A helical minibinder against the thioesterase PaaI

The binder covers a patch of beta sheet and the neighboring loops on the bacterial acyl-coenzyme A thioesterase PaaI. The strands present hydrophobic and small polar side chains, while the loops carry arginines and asparagines. Nothing here is measured in a laboratory: the structures and the effects of mutations are all computed.

The target sequence: MMASSRANLEFLKRYFARDVFAESCGIELVEASNGTATAVVRIEERHLNGIGIVHGGLLFTLADMAFAAAAHTRGHVSVSVSSTISYIKAGRGKTLLAKAREIARNRRLATYAVDLVDETGEVIAAFQGLAYVKNDPLPDLGE

The starting design, with 68 residues in three helices: SDEQLKLQVIAVFQAFPEYDPDHIEEELDEVGEDTEQHIRANTSNPEVIEELDALVRELVEEIRRAAQ

Folding the sequences together gives this model.
């Protein structure tokens, strides 16, 4: 069987399906390959904060999923060391995407930038994550 | 900021290191080198670089000592 970006996506969707918190938020992984990943969420009433804009915690969780997926595209277990988010504009769109890209990757540390955008492509938040790369390869998930 | 960078350095060595006892020196060399590179990517202030390089050396030595 030949590896492809879709094959990598399907594996990572199964791997991260165990993240019940992200799943409960309605977050889905839609692209993942070669140090990049995109996660999406459809905004519902339950995602809004007390003043009616998208909850900052939802935005962080969306970005964190894309960050984690992007880090794992390289084939080793990686863990988050530090993450920072800046909220740039009020989230009022119906569909939000987090687009992660690898800024740097060394033997033990890798850095990712994640842009959160609405359906018009406007950036509503910016996230940066630092990951520790372990020696462990991604596990065999079985059937 | 330089203070956030310092916290990141500490977090690298303290939050998640599960060092393999059979390969601890190699792993410490690798993480030490990567952390020094990370520092230089995030500040150009030579006094901060000197301080954080010294912190990395202290953290590496603490882990090495604890592993004995």
């Amino acid at each position: 069987m030949m590896a492809s970006s879709r094959a990598n996506l399907e594996f990572l969707k199964r791997y991260f399906a165990r993240d019940v918190f992200a799943e409960s938020c309605g977050i889905e992984l839609v692209e993942a390959s070669n140090g990049t990943a995109t996660a999406v969420v459809r905004i519902e009433e339950r995602h809004l904060n007390g003043i009616g804009i998208v909850h900052g915690g939802l935005l962080f969780t969306l970005a964190d999923m894309a960050f984690a997926a992007a880090a794992h595209t390289r084939g080793h277990v990686s863990v988050s060391v530090s993450s920072t988010i800046s909220y740039i504009k009020a989230g009022r769109g119906k569909t939000l995407l987090a687009k992660a890209r690898e800024i740097a990757r060394n033997r033990r540390l890798a850095t990712y930038a994640v842009d959160l955008v609405d359906e018009t492509g406007e950036v509503i938040a910016a996230f940066q994550g630092l990951a520790y790369v372990k020696n462990d390869p991604l596990p065999d998930l079985g059937e | 900021s330089d203070e956030q960078l310092k916290l990141q350095v500490i977090a690298v060595f303290q939050a998640f290191p599960e060092y393999d006892p059979d390969h601890i020196e190699e792993e410490l060399d690798e993480v030490g080198e990567d952390t020094e590179q990370h520092i230089r990517a995030n500040t150009s202030n030579p006094e901060v670089i000197e301080e954080l390089d010294a912190l990395v050396r202290e953290l590496v030595e603490e882990i090495r000592r604890a592993a004995q």

Initially, the binder's first helix lays Q8, V12 and F16 along the target's sheet, where Q8 hydrogen-bonds to S82. On the second helix, E27, E30 and E33 form salt bridges with the target's arginines R107 and R108, and D34 hydrogen-bonds to the backbone of target residues 107 to 109. Each candidate is made from the best design so far and compared with it.

The first candidate combines E30Q, V31E and H38K, and is predicted to impair binding severely. In the second helix, it loses the charge that pairs with the target's R108, puts an acid where valine meets R108 and Y132, and replaces a ring lying against L130. No reliable complex emerges, and the mutations cannot be judged separately.

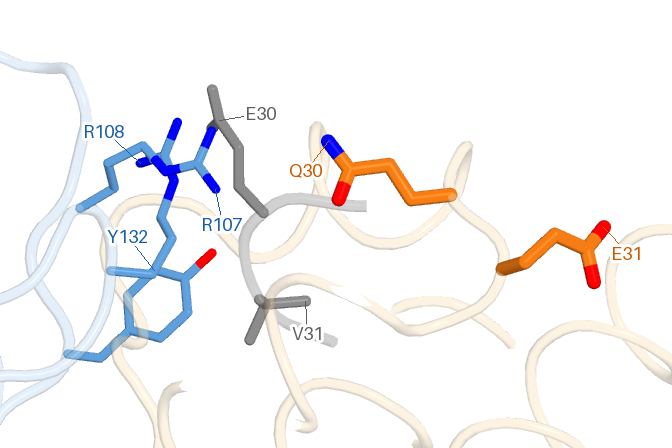
V31E and E30Q, overlaid on the earlier pose near R107, R108 and Y132, with old side chains gray, new ones orange and target residues blue. Here and below, any dashes link polar atoms that lie close in one sampled model; the description keeps to bonds found in a majority of the models.

Q4L, E33L and D34E together are predicted to improve binding. L4 newly grazes the target's S82 and T84, while L33 gives up the salt bridge to R107. The longer E34 keeps the backbone hydrogen bonds and also rests against R107. Elsewhere, the binder's Y19 gains contact with V79 and K134, and its D20 pairs with R108, although E27, E30 and V31 each lose an interaction. All three mutations are carried forward.

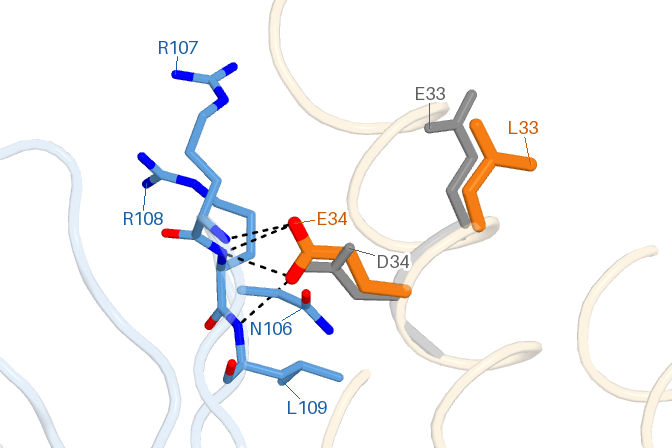
D34E and E33L beside target residues N106 to L109.

A large predicted loss of binding follows Q8L, Y19E and E34D, with no dependable placement of the binder. Leucine cannot hydrogen-bond to the target's S82, and glutamate lacks the ring that covers V79 and K134. Since the starting design accommodates D34, these two changes are the likelier causes.

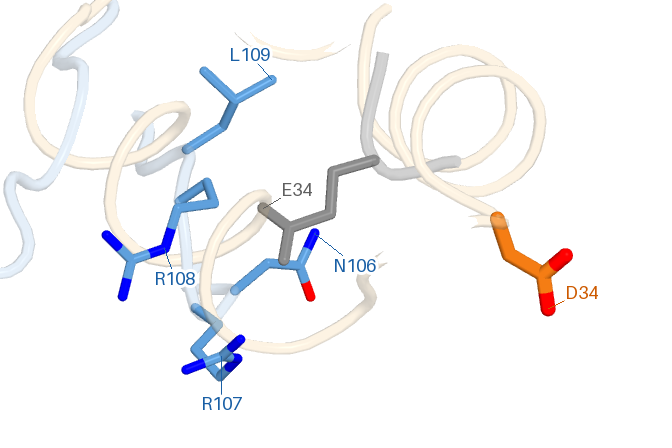
E34D overlaid on the earlier pose beside the target's N106 to L109.

H38S alone is predicted to be very harmful, leaving the binder's position uncertain. The second-helix histidine lies against the target's L130, and serine is probably too small to cover that leucine.

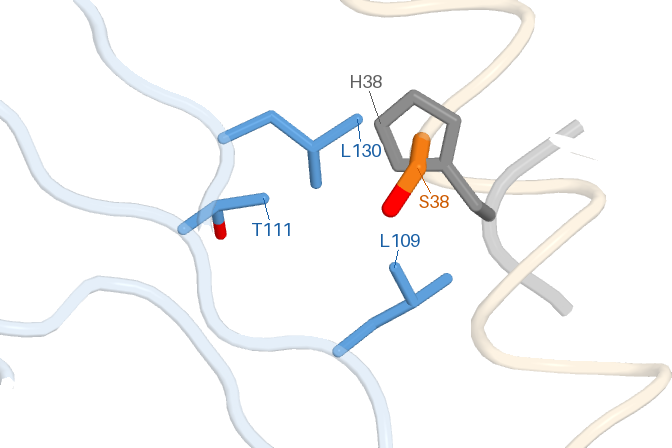
H38S near the target's L109, T111 and L130.

With A11R, E30F and E34K, predicted binding falls sharply and no convincing complex forms. Bulky residues replace light contacts with the target's V81 and its arginines. K34 also brings a positive charge to a positive loop, and cannot accept its backbone hydrogen bonds.

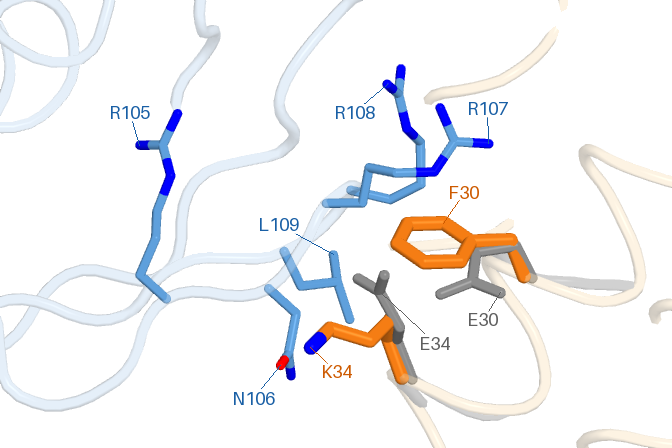
E34K and E30F overlaid on the earlier pose beside the target's R105 to L109.

D20S, E27W and E34L are also predicted to impair binding greatly. They remove three acids, from the binder's first loop and second helix, that engage the target's arginines or the backbone beside them. Losing so much charge complementarity may explain why the binder finds no settled position.

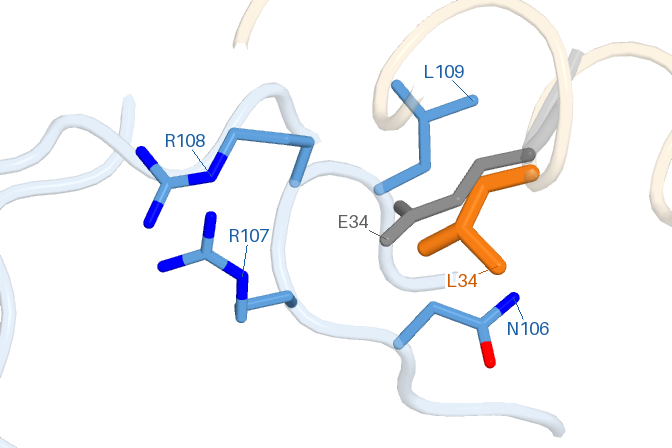
E34L overlaid on the earlier pose next to the target's N106 to L109.

The combination of A11L, F16L and H23E is predicted to be strongly harmful, again without a trustworthy complex. It adds bulk beside the target's V81, removes an aromatic partner of Y132, and puts an acid where histidine touches N135. Any of these could be responsible.

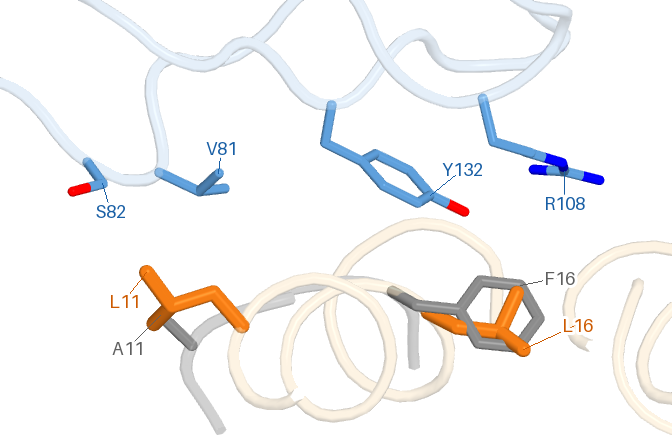
A11L and F16L near the target's V81, S82, R108 and Y132.

For A11V, V12A and E27R, the prediction is much weaker binding with no clear docking. The smaller A12 may uncover the target's L109, and R27 turns attraction to R107 and R108 into likely repulsion.

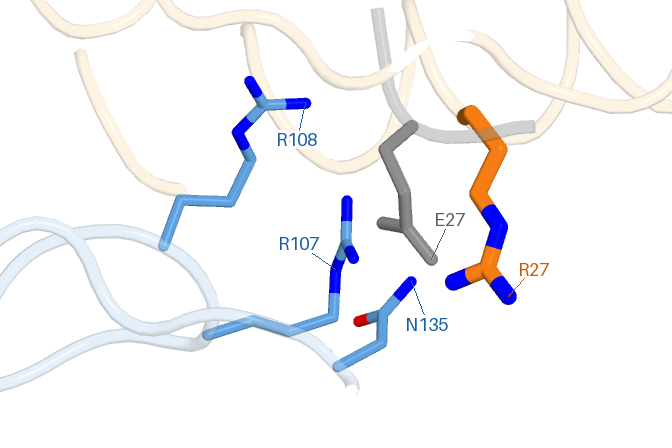
E27R near the target's R107, R108 and N135.

E27D, L33E and D53I are predicted to be helpful. The shorter D27 keeps both arginine salt bridges, and the binder's D20 gains contact with the target's N135. Neither the restored E33 nor I53, in the third helix, consistently touches the target, so the source of the gain is unclear. This becomes the best design so far.

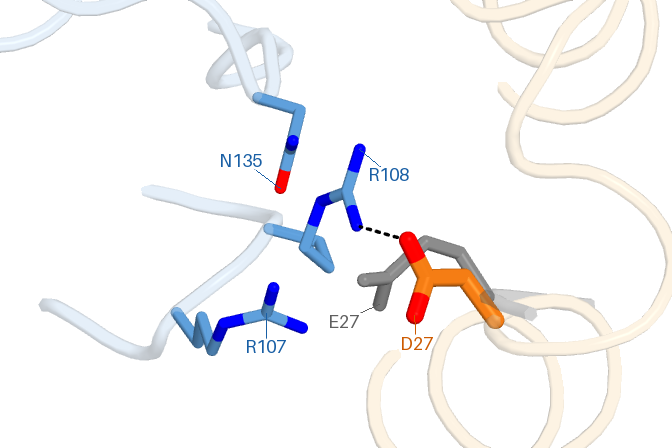
E27D with the target's R107, R108 and N135.

The candidate with L4Q, H23M and A67K is predicted to impair binding. Q4 loses the light contact with the target's S82 and T84, M23 loses histidine's hydrogen bond to N135, and position 67 stays clear of the interface. The binder's D20 and D27 also lose contacts, suggesting a looser hold on the target's loops.

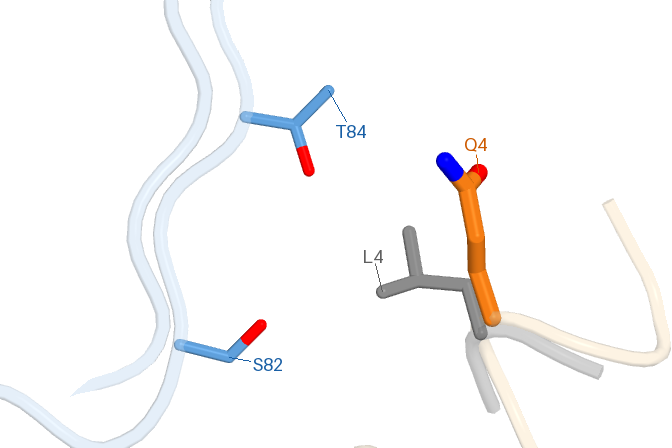
L4Q beside the target's S82 and T84.

Predicted binding improves with K6R, L7N and T35L, which are all kept. Positions 6 and 7 make no lasting target contact before or after. In the second helix, L35 sits against the target's L109, which threonine only brushes. This hydrophobic fit plausibly explains the gain, even though E34 loses some contact with R107.

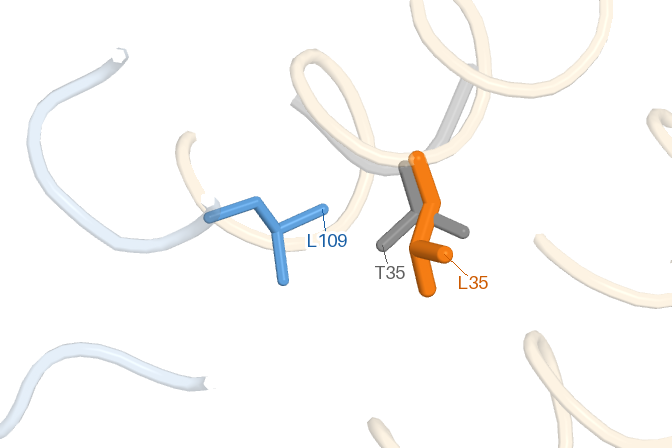
T35L next to the target's L109.

A11V, D27S and E34Q are predicted to be very harmful. V11 makes fuller contact with the target's V81, but S27 trades the R107 salt bridge for a hydrogen bond to R108, and Q34 loses the bond to R107's backbone. The binder's Q8 also lets go of S82, and its A15 moves from Y132 to V81, hinting at a shifted first helix.

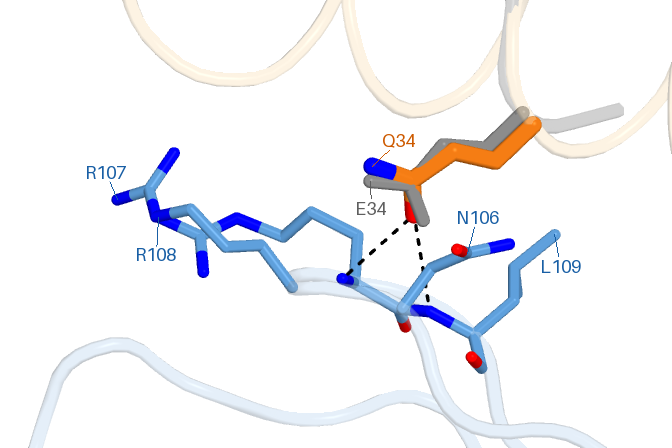
E34Q alongside the target's N106 to L109.

D20Y, D27E and E34N bring a steep predicted drop in binding, and the complex becomes unreliable. Tyrosine cannot reproduce D20's salt bridge to the target's R108, and N34 is shorter and uncharged. E27 is present in earlier well-docked designs, making it the least likely cause.

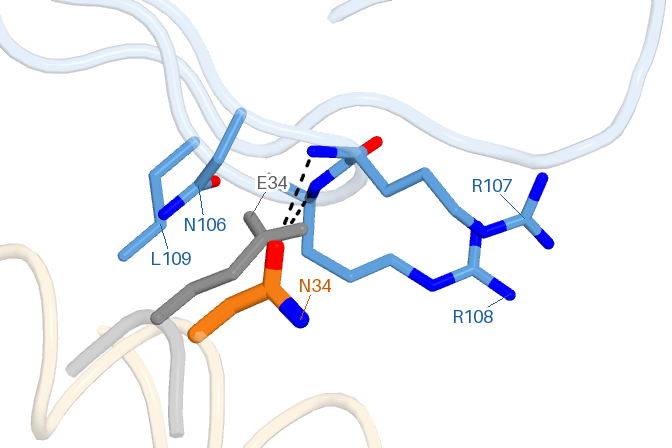
E34N beside the target's N106 to L109.

F13L is predicted to be harmless, leaving binding about the same, and is not kept. Neither side chain at this first-helix position makes regular contact with the target.

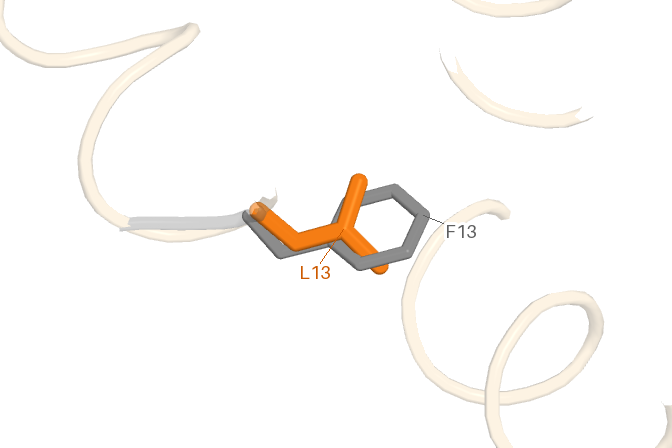
F13L, with no target residue near enough to draw.

Q8I, D27A and L35V are predicted to be harmful. I8 loses the hydrogen bond to the target's S82, and V35 hardly reaches L109, from which the binder's V12 also withdraws. A27 touches R108 but cannot pair with R107. A new salt bridge from E30 to R108 apparently does not compensate.

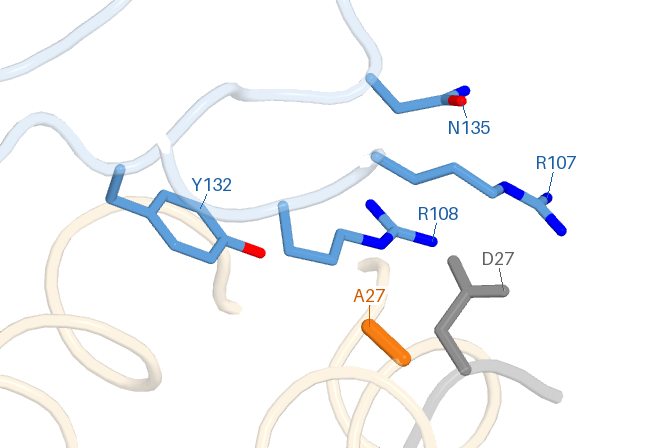
D27A among the target's R107, R108, Y132 and N135.

On its own, P17V is predicted to improve binding and is carried forward. The contacts do not explain why: neither residue engages the target, and D27 loses a hydrogen bond to N135. Replacing proline may let the end of the first helix settle differently.

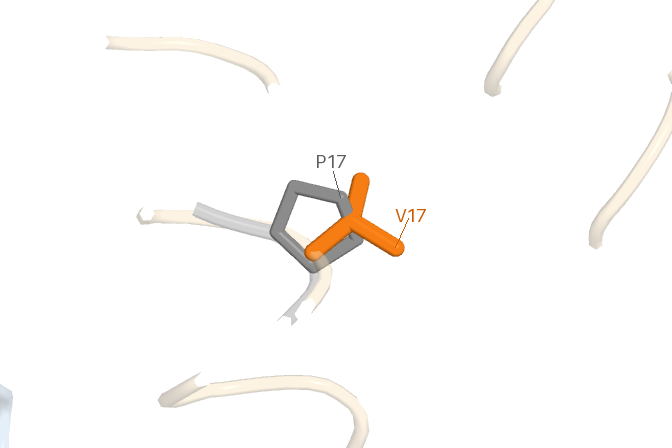
P17V, with no target residue within drawing range.

E34F is predicted to impair binding. The ring lies against the target's loop but cannot hydrogen-bond to its backbone, and the binder's D27, L35 and Q37 lose contacts too. Filling the space seems a poor substitute for satisfying the exposed backbone NH groups.

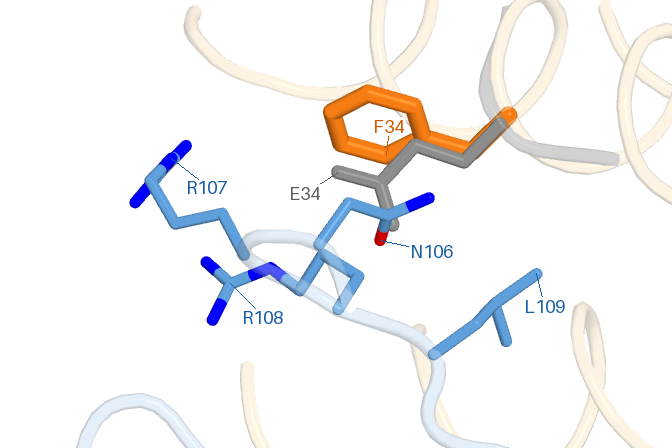
E34F against the target's N106 to L109.

V12I, H23S and E34Q leave predicted binding essentially unchanged and are not adopted. I12 reaches beyond the target's L109 to V81, L130 and Y132, and S23 preserves the hydrogen bond to N135. Q34 bonds only to R108's backbone. Better hydrophobic contact may offset that loss, so glutamine is tolerable in some company.

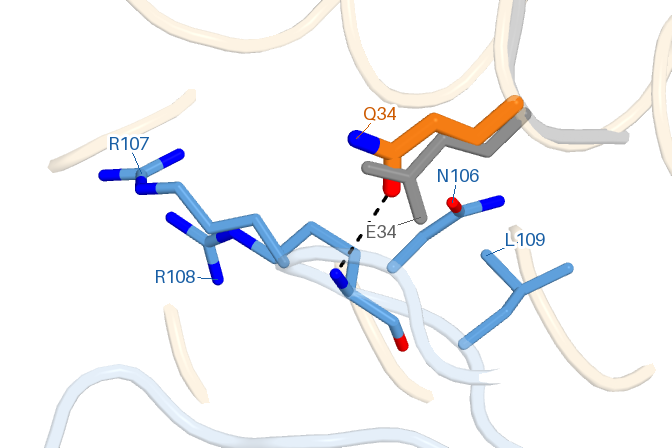
E34Q near the target's N106 to L109.

The best design overall is the P17V candidate, which also carries Q4L, K6R, L7N, E27D, D34E, T35L and D53I. It is predicted to bind far better than the start, with a confidently modelled interface.

Its sequence: SDELLRNQVIAVFQAFVEYDPDHIEEDLDEVGEELEQHIRANTSNPEVIEELIALVRELVEEIRRAAQ

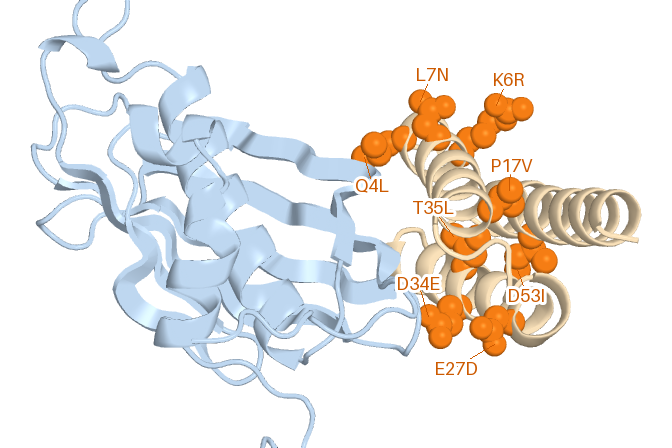
The final complex, with the target pale blue, the binder pale orange and side chains that differ from the start as orange spheres.

The predictions favor a binder that meets the target's arginine loop with acids and its sheet with close-fitting, mostly hydrophobic side chains. Binder positions 20, 27 and 30 suit carboxylates that pair with R107 and R108, and position 34 suits a hydrogen-bond acceptor for the loop backbone, preferably glutamate. Over the sheet, the favored arrangement has V12 and L35 against the target's L109, H38 against L130, F16 against Y132 and Y19 against V79. Polar groups at binder positions 8, 23 and 37 bond to the target's S82, N135 and N106.

The clearest changes to avoid, each tested alone, are shrinking H38 to serine and replacing E34 with phenylalanine. Positive charges facing the arginines, and the loss of several acids at once, also look unfavorable, though that evidence comes from combined mutations.